Engineer: The target is an acyl-CoA thioesterase from Pseudomonadota: MTEARMTEIVFPDHTNHLGTLFGGQALAWMDKAAFVAASRYARRTVVTARSEQIDFHTAVPKGALVELVARVVEVGRTSMQVEVEMRKEDLLTGASELATRGRFTMIALDAGGRPTPVPALP

The starting minibinder is: DEELEEIKEKIEEYMKEEIENNGFEGFKPSYEGFEKFLERNDFEFDDDDEEDRKFLFETWQLFLEVFNEFLEESQ

Backbone model:
């Protein structure tokens, strides 16, 4: 329930001249996954307030399947800490490896654009 | 630092315009919004260059910091 899963295939348009996934593209997918997880948790408008501890463990080649999993792991009064993991998978062998991990701080807003309380974690 | 200050001013101008045009409800900073900012201002980053990758990430963080300043002012 407080989780989002996204699956993408890395196409040439997603890669640099070395044939590996752009860091910016990875951030874009991770931010989107964090947005969905936080939206499900809060059921409010959410925005990204911080992006930190982004670890790029391994390069992701074009043609790879990636799965992003975002989970709300901590909450404050109006904020949510979302951990996002991007795993790459070899489609032929099924081997899976953590490619990137990061943490995003998401803030819930009310209709007037002001921070608003979120539910406590169970 | 002189380059970061110039970028910060561009971010502030961008966000002010977006809020005026769409209101707070219609403006939702995200990485996608940041990409639109980069495109509008003709920013390009060489992903093969480690310094450019770091600068892209720093610019993204600055984008979020400026939004937080606007959010605090709106309260």
């Amino acid at each position: 329930m407080t989780e989002a899963r996204m699956t993408e295939i890395v196409f040439p348009d997603h890669t640099n001249h070395l044939g590996t996934l752009f860091g910016g593209q990875a951030l874009a997918w991770m931010d989107k996954a964090a947005f969905v997880a936080a939206s499900r948790y809060a059921r409010r408008t959410v925005v990204t307030a911080r992006s930190e501890q982004i670890d790029f463990h391994t390069a992701v080649p074009k043609g790879a399947l990636v799965e992003l999993v975002a989970r709300v792991v901590e909450v404050g009064r109006t904020s949510m800490q979302v951990e996002v993991e991007m795993r790459k998978e070899d489609l032929l062998t099924g081997a899976s490896e953590l490619a990137t991990r990061g943490r995003f701080t998401m803030i819930a807003l009310d209709a007037g654009g002001r921070p608003t309380p979120v539910p406590a974690l169970p | 630092d002189e380059e970061l200050e110039e970028i910060k001013e561009k971010i502030e101008e961008y966000m002010k315009e977006e809020i005026e045009n769409n209101g707070f409800e219609g403006f939702k900073p995200s990485y996608e919004g940041f990409e639109k900012f980069l495109e509008r201002n003709d920013f390009e980053f060489d992903d093969d260059d480690e310094e450019d990758r770091k600068f892209l990430f720093e610019t993204w963080q600055l984008f979020l910091e400026v939004f937080n300043e606007f959010l605090e002012e709106s309260q």

Analyst: All structures and outcomes here are computed, not measured.

Engineer: Binder Phe24 rests on target Gly113, and binder Tyr31 on target Gly24, Leu27, Ala28 and Asp31. Does Phe24Leu+Tyr31Phe bind more tightly or loosely than the start, our first reference?

Analyst: More loosely, by prediction, with no reliable placement. Either the lost ring or the lost hydroxyl could be responsible.

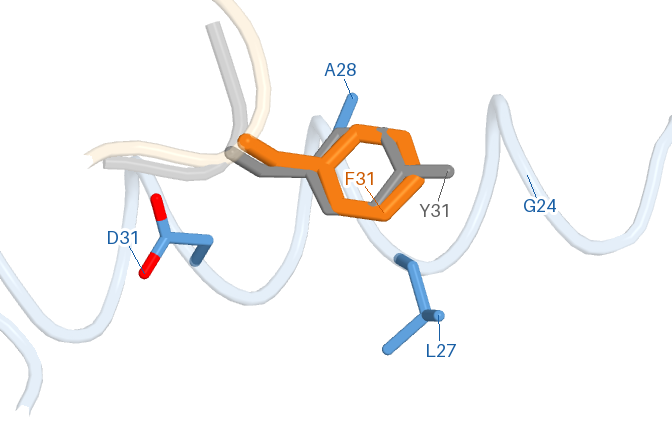
Tyr31Phe beside target Gly24, Leu27, Ala28 and Asp31, with the old side chain gray, the new orange and target residues blue. Each close-up shows one of several predicted models, with close polar atoms joined by dashes; the text goes by what most predictions agree on, which may be fewer bonds.

Engineer: Trp60, in binder helix 3, touches target Asp31 and Thr48 and hydrogen-bonds to Ser51. Is Trp60Ser worth ordering?

Analyst: Predicted binding drops, and the pose is uncertain. Serine probably cannot fill the indole's space.

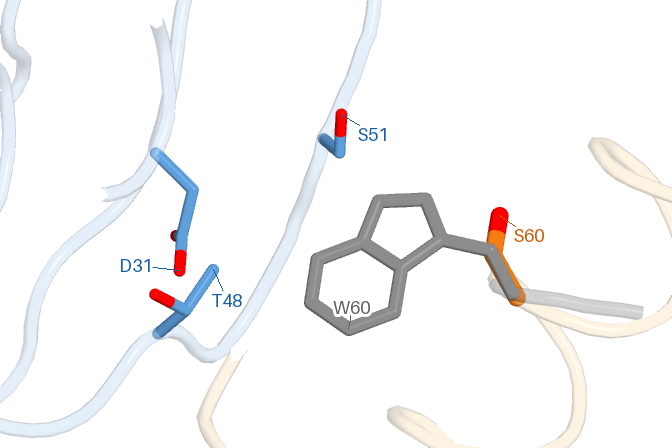
Trp60Ser on the earlier pose, with target Asp31, Thr48 and Ser51.

Engineer: Binder loop residue Ser30 grazes target Asp31. Is my colleague right that Ser30Thr weakens binding?

Analyst: The prediction agrees. No dependable pose emerges, and so faint a contact doesn't explain the loss.

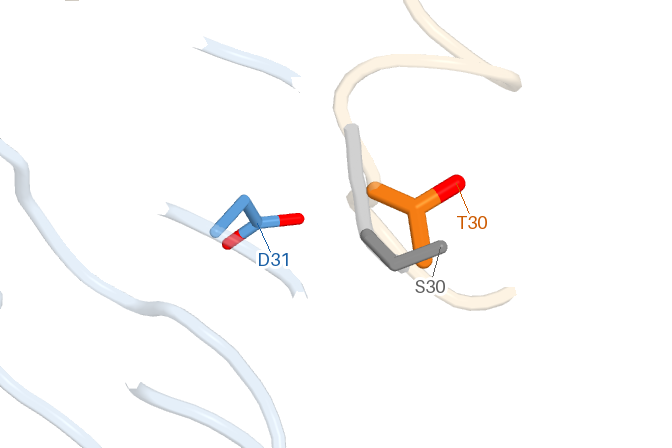
Ser30Thr near target Asp31.

Engineer: Binder Asp47 touches target Phe22 and hydrogen-bonds to Asn16 and the Gly23 backbone. Binder Leu64 lies along target Thr48, Ala49 and Arg50. Is Asp47Gln+Leu64Trp tighter or looser?

Analyst: Much looser in the model, without a settled pose. Both side chains grow, so either may fit badly.

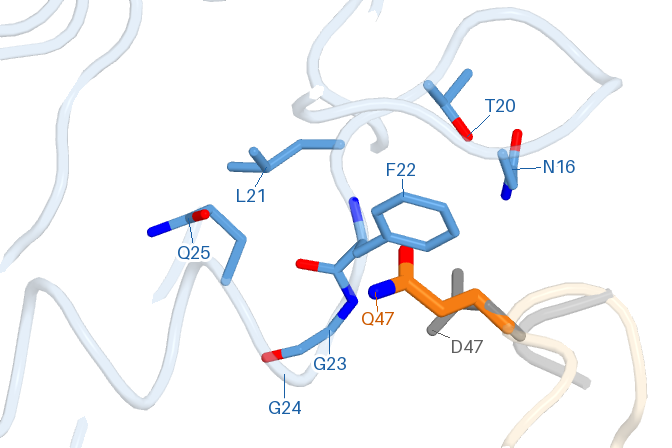
Asp47Gln on the earlier pose, near target Asn16, Phe22 and Gly23.

Engineer: Next to Asp47, binder Asp48 touches target His17. Would Asp47Leu+Asp48Gln be better or worse?

Analyst: Far worse, computationally, and its position is unresolved. Leucine cannot make Asp47's side-chain hydrogen bonds, though either substitution could contribute.

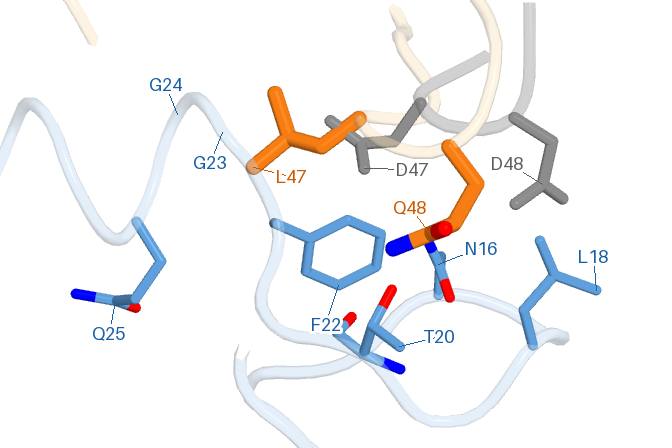
Asp47Leu+Asp48Gln on the earlier pose, near target Asn16, Phe22 and Gly23.

Engineer: Does Asp47Gln alone, at that Asn16 and Gly23 site on the target, bind more poorly?

Analyst: Yes, as predicted, again without a trustworthy pose. The site seems to prefer a short carboxylate. The loss is smaller than with Leu64Trp included, suggesting tryptophan did additional harm.

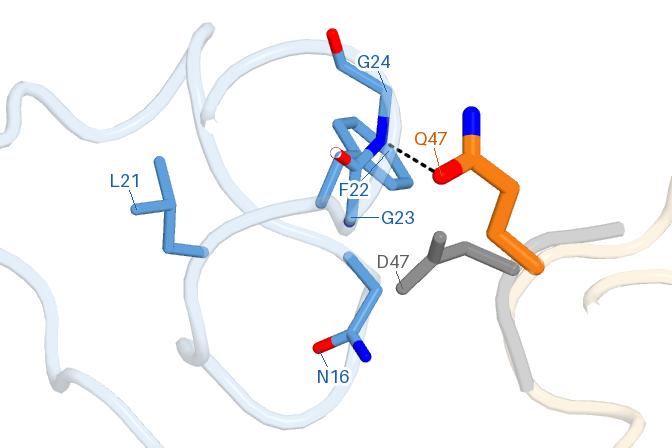
Asp47Gln near target Asn16, Phe22 and Gly23.

Engineer: Binder Glu25 just brushes target Ala111. Does Glu25Gln+Ser30Thr+Tyr31Phe, which also alters both residues beside target Asp31, tighten or loosen binding?

Analyst: It is predicted to loosen it, with no clear placement. Ser30Thr already lost alone, so this says little about the other two.

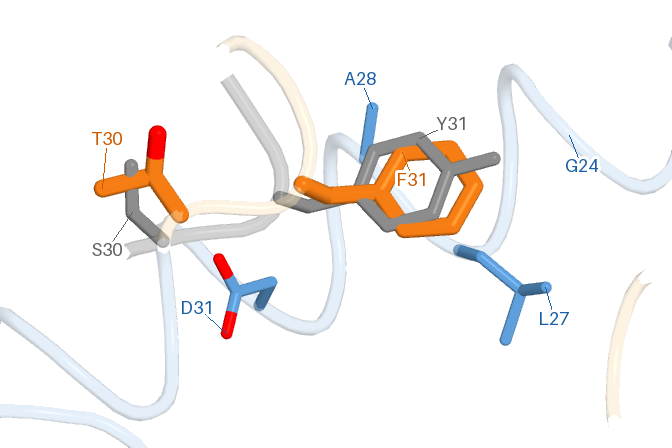
Ser30Thr+Tyr31Phe near target Gly24, Leu27, Ala28 and Asp31.

Engineer: Binder Pro29 rests on target Val47, and binder Asn68 hydrogen-bonds to the target's Ala49 backbone. Should I order Glu25Asp+Pro29Lys+Asn68Val?

Analyst: Predicted binding improves, making this the reference. Asp25 skims target Thr45, Asp110 and Ala111, Lys29 lies against Phe35, and Val68 meets Ala49. Binder Ser30 and Tyr31 gain hydrogen bonds to the backbones of target Thr48 and Gly24, respectively. Removing proline may let the loop settle, but no substitution is isolated.

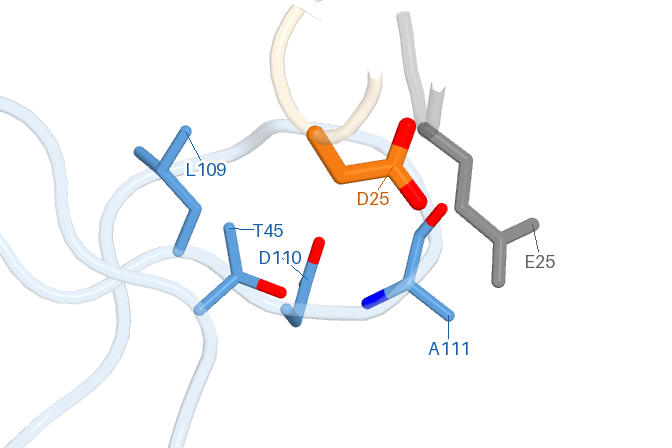
Glu25Asp near target Thr45, Asp110 and Ala111.

Engineer: Binder Lys29 now leans on target Phe35, while Leu56 in binder helix 3 hardly reaches target Gly24. My colleague expects Lys29Gly+Leu56Phe to be weaker. Is it?

Analyst: No, it is modelled as stronger and becomes the reference. Gly29 only grazes target Asp31, while Phe56 sits on Gly24, and binder Leu71 contacts target Leu109. A flat ring suits the exposed backbone at a glycine, and Gly29 may relax the loop; either could help.

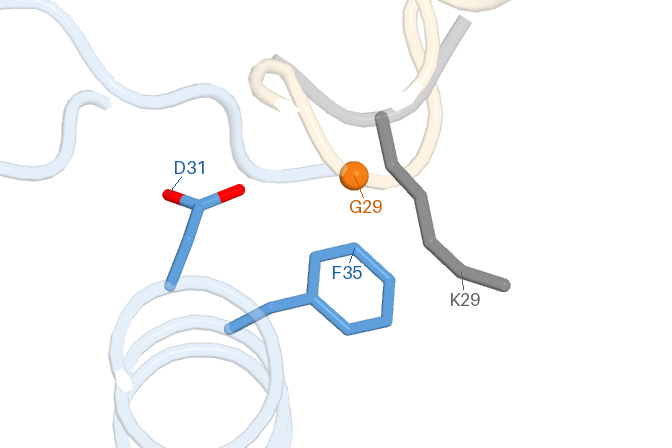
Lys29Gly near target Asp31 and Phe35.

Engineer: Leu64, in binder helix 3, now spans the target strand from Thr48 to Ser51. Is Leu64Phe tighter or looser?

Analyst: Far looser, by prediction. Phenylalanine keeps only target Thr48 and Ala49. As with tryptophan, an aromatic ring seems the wrong shape here.

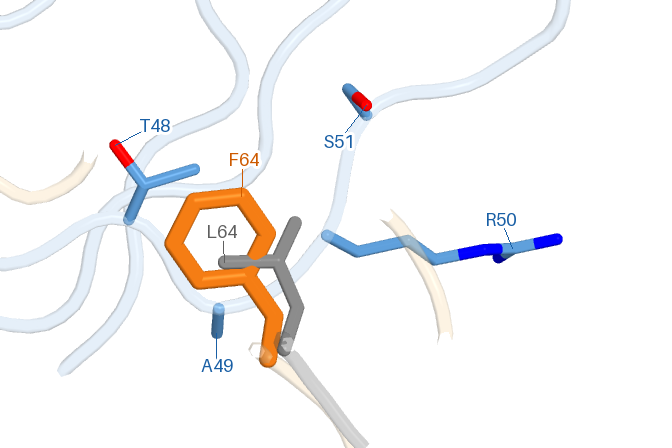
Leu64Phe against target Thr48, Ala49, Arg50 and Ser51.

Engineer: Binder Asp25 has no consistent target contact. Is Asp25Gln one to order?

Analyst: Computed binding improves, so it is the new reference. Gln25 hydrogen-bonds to the target's Asp110 backbone and touches Ala111. Binder Phe56 and Phe57 also pick up target Leu27, though a few other contacts go. Greater reach and losing a negative charge near Asp110 may both help.

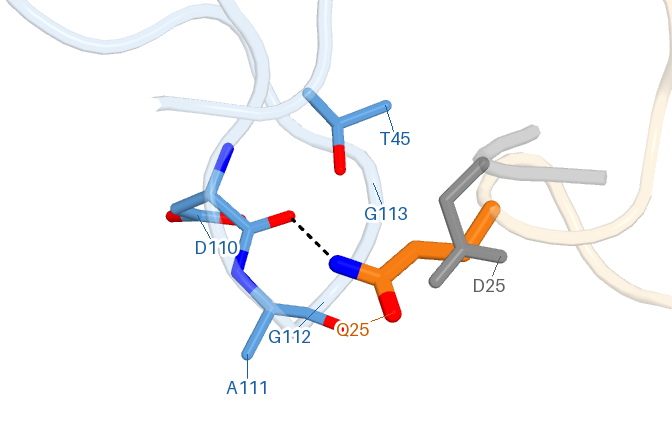
Asp25Gln near target Asp110 and Ala111.

Engineer: Binder Ser30 sits lightly by target Asp31 and Thr48, and binder Phe56 covers target Gly24 and Leu27. Does Ser30Tyr+Phe56Tyr bind more poorly?

Analyst: Yes, much more poorly in the model. Tyr30 merely brushes target Asp31 and Val46, Tyr56 loses Leu27, and binder Trp60 loses packing against target Thr48 and Ser51. Added bulk at either position may disturb the fit.

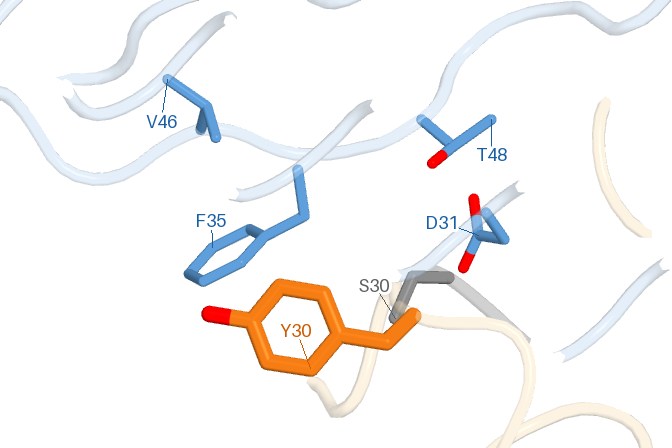
Ser30Tyr near target Asp31, Phe35, Val46 and Thr48.

Engineer: Phe57, in binder helix 3, contacts target Gly23, Leu27 and the target's own Phe56. Tighter or looser with Phe57Gly?

Analyst: Predicted binding is far looser. Gly57 makes no lasting contact, and binder Leu64 loses target Ser51. Glycine likely uncovers a hydrophobic patch and may destabilize the helix.

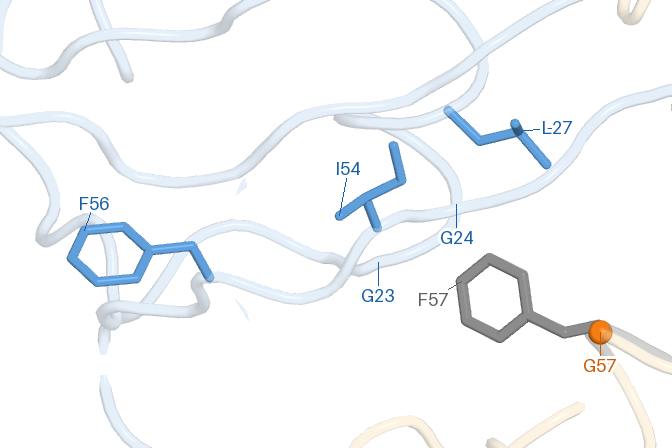
Phe57Gly near target Gly23, Leu27 and Phe56.

Engineer: Binder Asp48 now touches target Asn16 and hydrogen-bonds to His17's side chain and backbone. Would you order Asp48Leu+Phe56Ser, which also replaces the ring over target Gly24 and Leu27?

Analyst: No, predicted binding falls sharply, leaving no credible pose. Polar bonds and nonpolar cover are removed together, so their costs can't be separated.

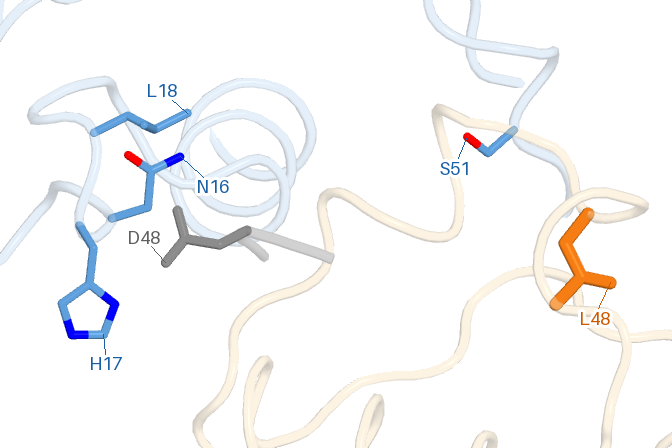
Asp48Leu on the earlier pose, near target Asn16, His17 and Leu18.

Engineer: Binder Gln25 bonds to the target's Asp110 backbone, and binder Arg53 skims target Phe22, Gly23 and Phe56. Is Gln25Tyr+Arg53Gln weaker, as my colleague thinks?

Analyst: Yes, according to the prediction. Tyr25 trades its hydrogen bond for contact with target Thr45, and Gln53 only grazes Gly23. Binder Leu64 and Leu71 lose target Ser51 and Pro115, respectively, which may matter, but neither substitution can be singled out.

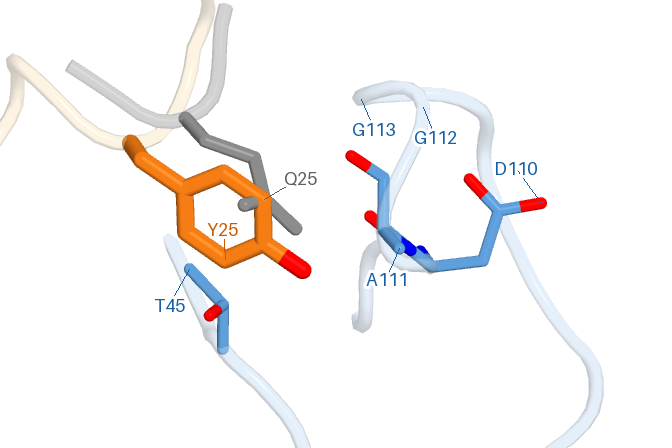
Gln25Tyr near target Thr45, Asp110 and Ala111.

Engineer: Tyr31, in binder helix 2, lies on target Leu27, Ala28 and Asp31. Is Tyr31Arg tighter or looser?

Analyst: Much looser, as modelled. Arginine keeps those neighbors and bonds to the target's Gly24 backbone, but binder Phe56 loses target Leu27 and Trp60 loses Thr48. A flexible, charged chain probably supports the aromatic cluster poorly, even near an aspartate.

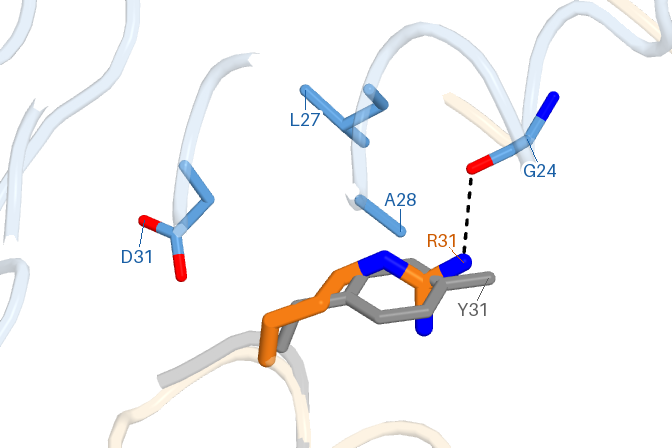
Tyr31Arg against target Gly24, Leu27, Ala28 and Asp31.

Engineer: Is Phe56Ala alone, changing the binder's ring over target Gly24 and Leu27, better or worse?

Analyst: Far worse by prediction, with no convincing pose. This isolates the side chain's importance: a methyl group probably covers too little.

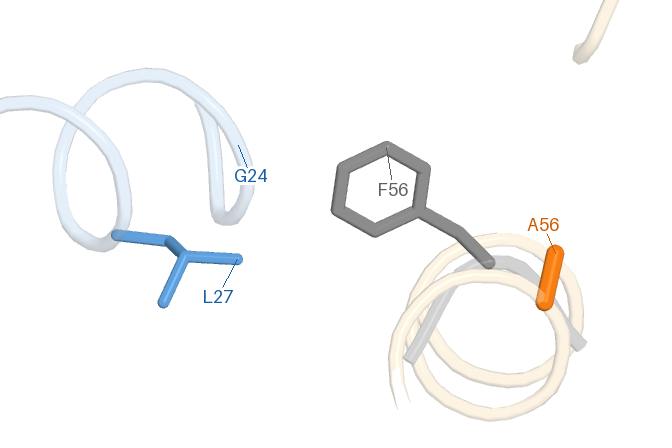
Phe56Ala on the earlier pose, near target Gly24 and Leu27.

Engineer: Does Gln25Met, replacing the binder's amide beside target Asp110 and Ala111, bind more poorly?

Analyst: No, predicted binding is comparable, and the reference keeps glutamine. Met25 rests on target Thr45 and Gly113 instead, so the hydrogen bond appears replaceable by packing.

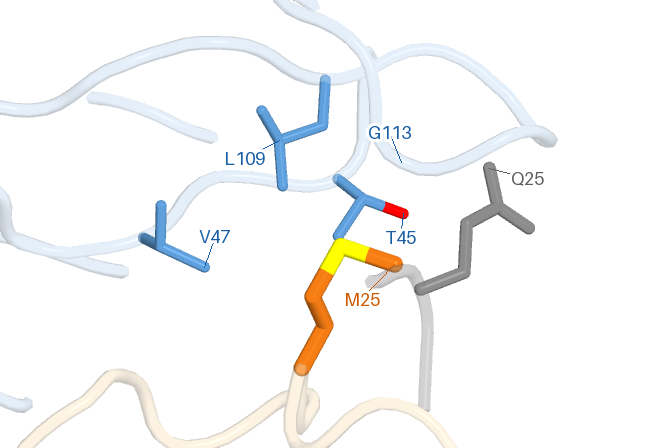
Gln25Met with the old binder laid onto the new pose, near target Thr45 and Gly113.

Engineer: Binder Ser30 still only grazes target Asp31 and Thr48. On this reference, is Ser30Thr tighter or looser?

Analyst: Tighter, by prediction, and it is kept. Thr30 sits against target Thr48 and hydrogen-bonds to its backbone. Binder Lys28 gains target Phe35 and Thr45, although Trp60 loses Thr48 and Leu71 loses Leu109. The same substitution hurt the starting design; perhaps the altered loop, with glycine replacing Pro29, now accommodates the extra methyl.

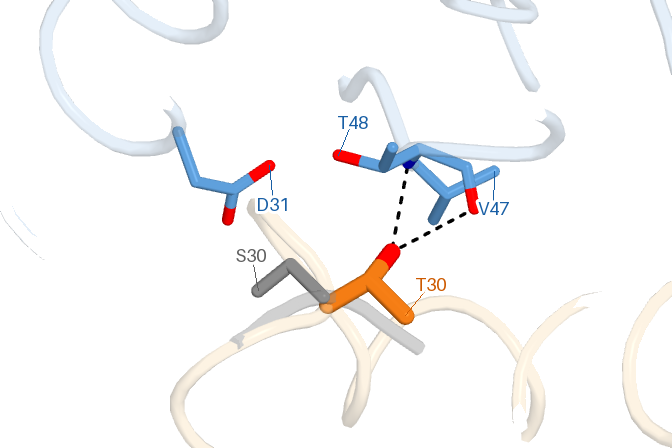
Ser30Thr near target Asp31, Val47 and Thr48.

Engineer: Which design is best overall?

Analyst: That one, with Glu25Gln+Pro29Gly+Ser30Thr+Leu56Phe+Asn68Val relative to the start. It has a confidently modelled interface and far better predicted binding: DEELEEIKEKIEEYMKEEIENNGFQGFKGTYEGFEKFLERNDFEFDDDDEEDRKFFFETWQLFLEVFVEFLEESQ

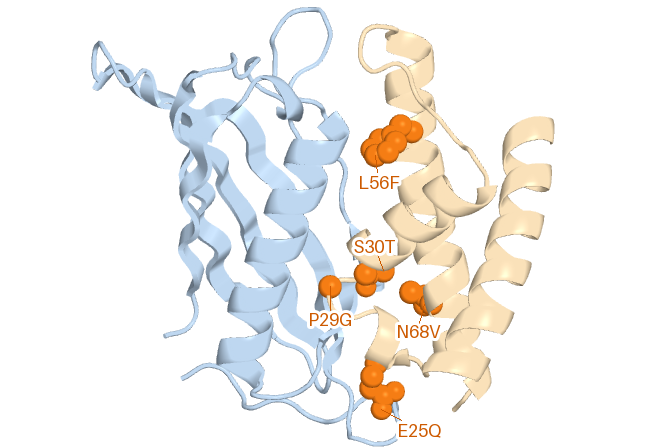
The final complex, with the target pale blue, the binder pale orange and side chains differing from the start as orange spheres.

Engineer: What does this target want from a binder?

Analyst: The predictions favor aromatic binder residues Tyr31, Phe56, Phe57 and Trp60 around target Gly23, Gly24 and Leu27, with Trp60 also bonding to Ser51. They favor short acidic side chains at binder 47 and probably 48, hydrogen-bonding around target Asn16, His17 and Gly23.

Along the target strand from Val46 to Ser51, they favor binder Leu64 and a compact Gly29–Thr30 loop that bonds to the target backbone. Val68 fits there too, though its own contribution is unknown. Binder position 25 does best with a long, flexible, uncharged side chain such as glutamine or methionine.

Avoid shrinking the aromatic residues, putting arginine at binder 31, replacing Asp47 or placing a ring at 64. Judge loop substitutions in context, since threonine at 30 is favored only after other positions have changed.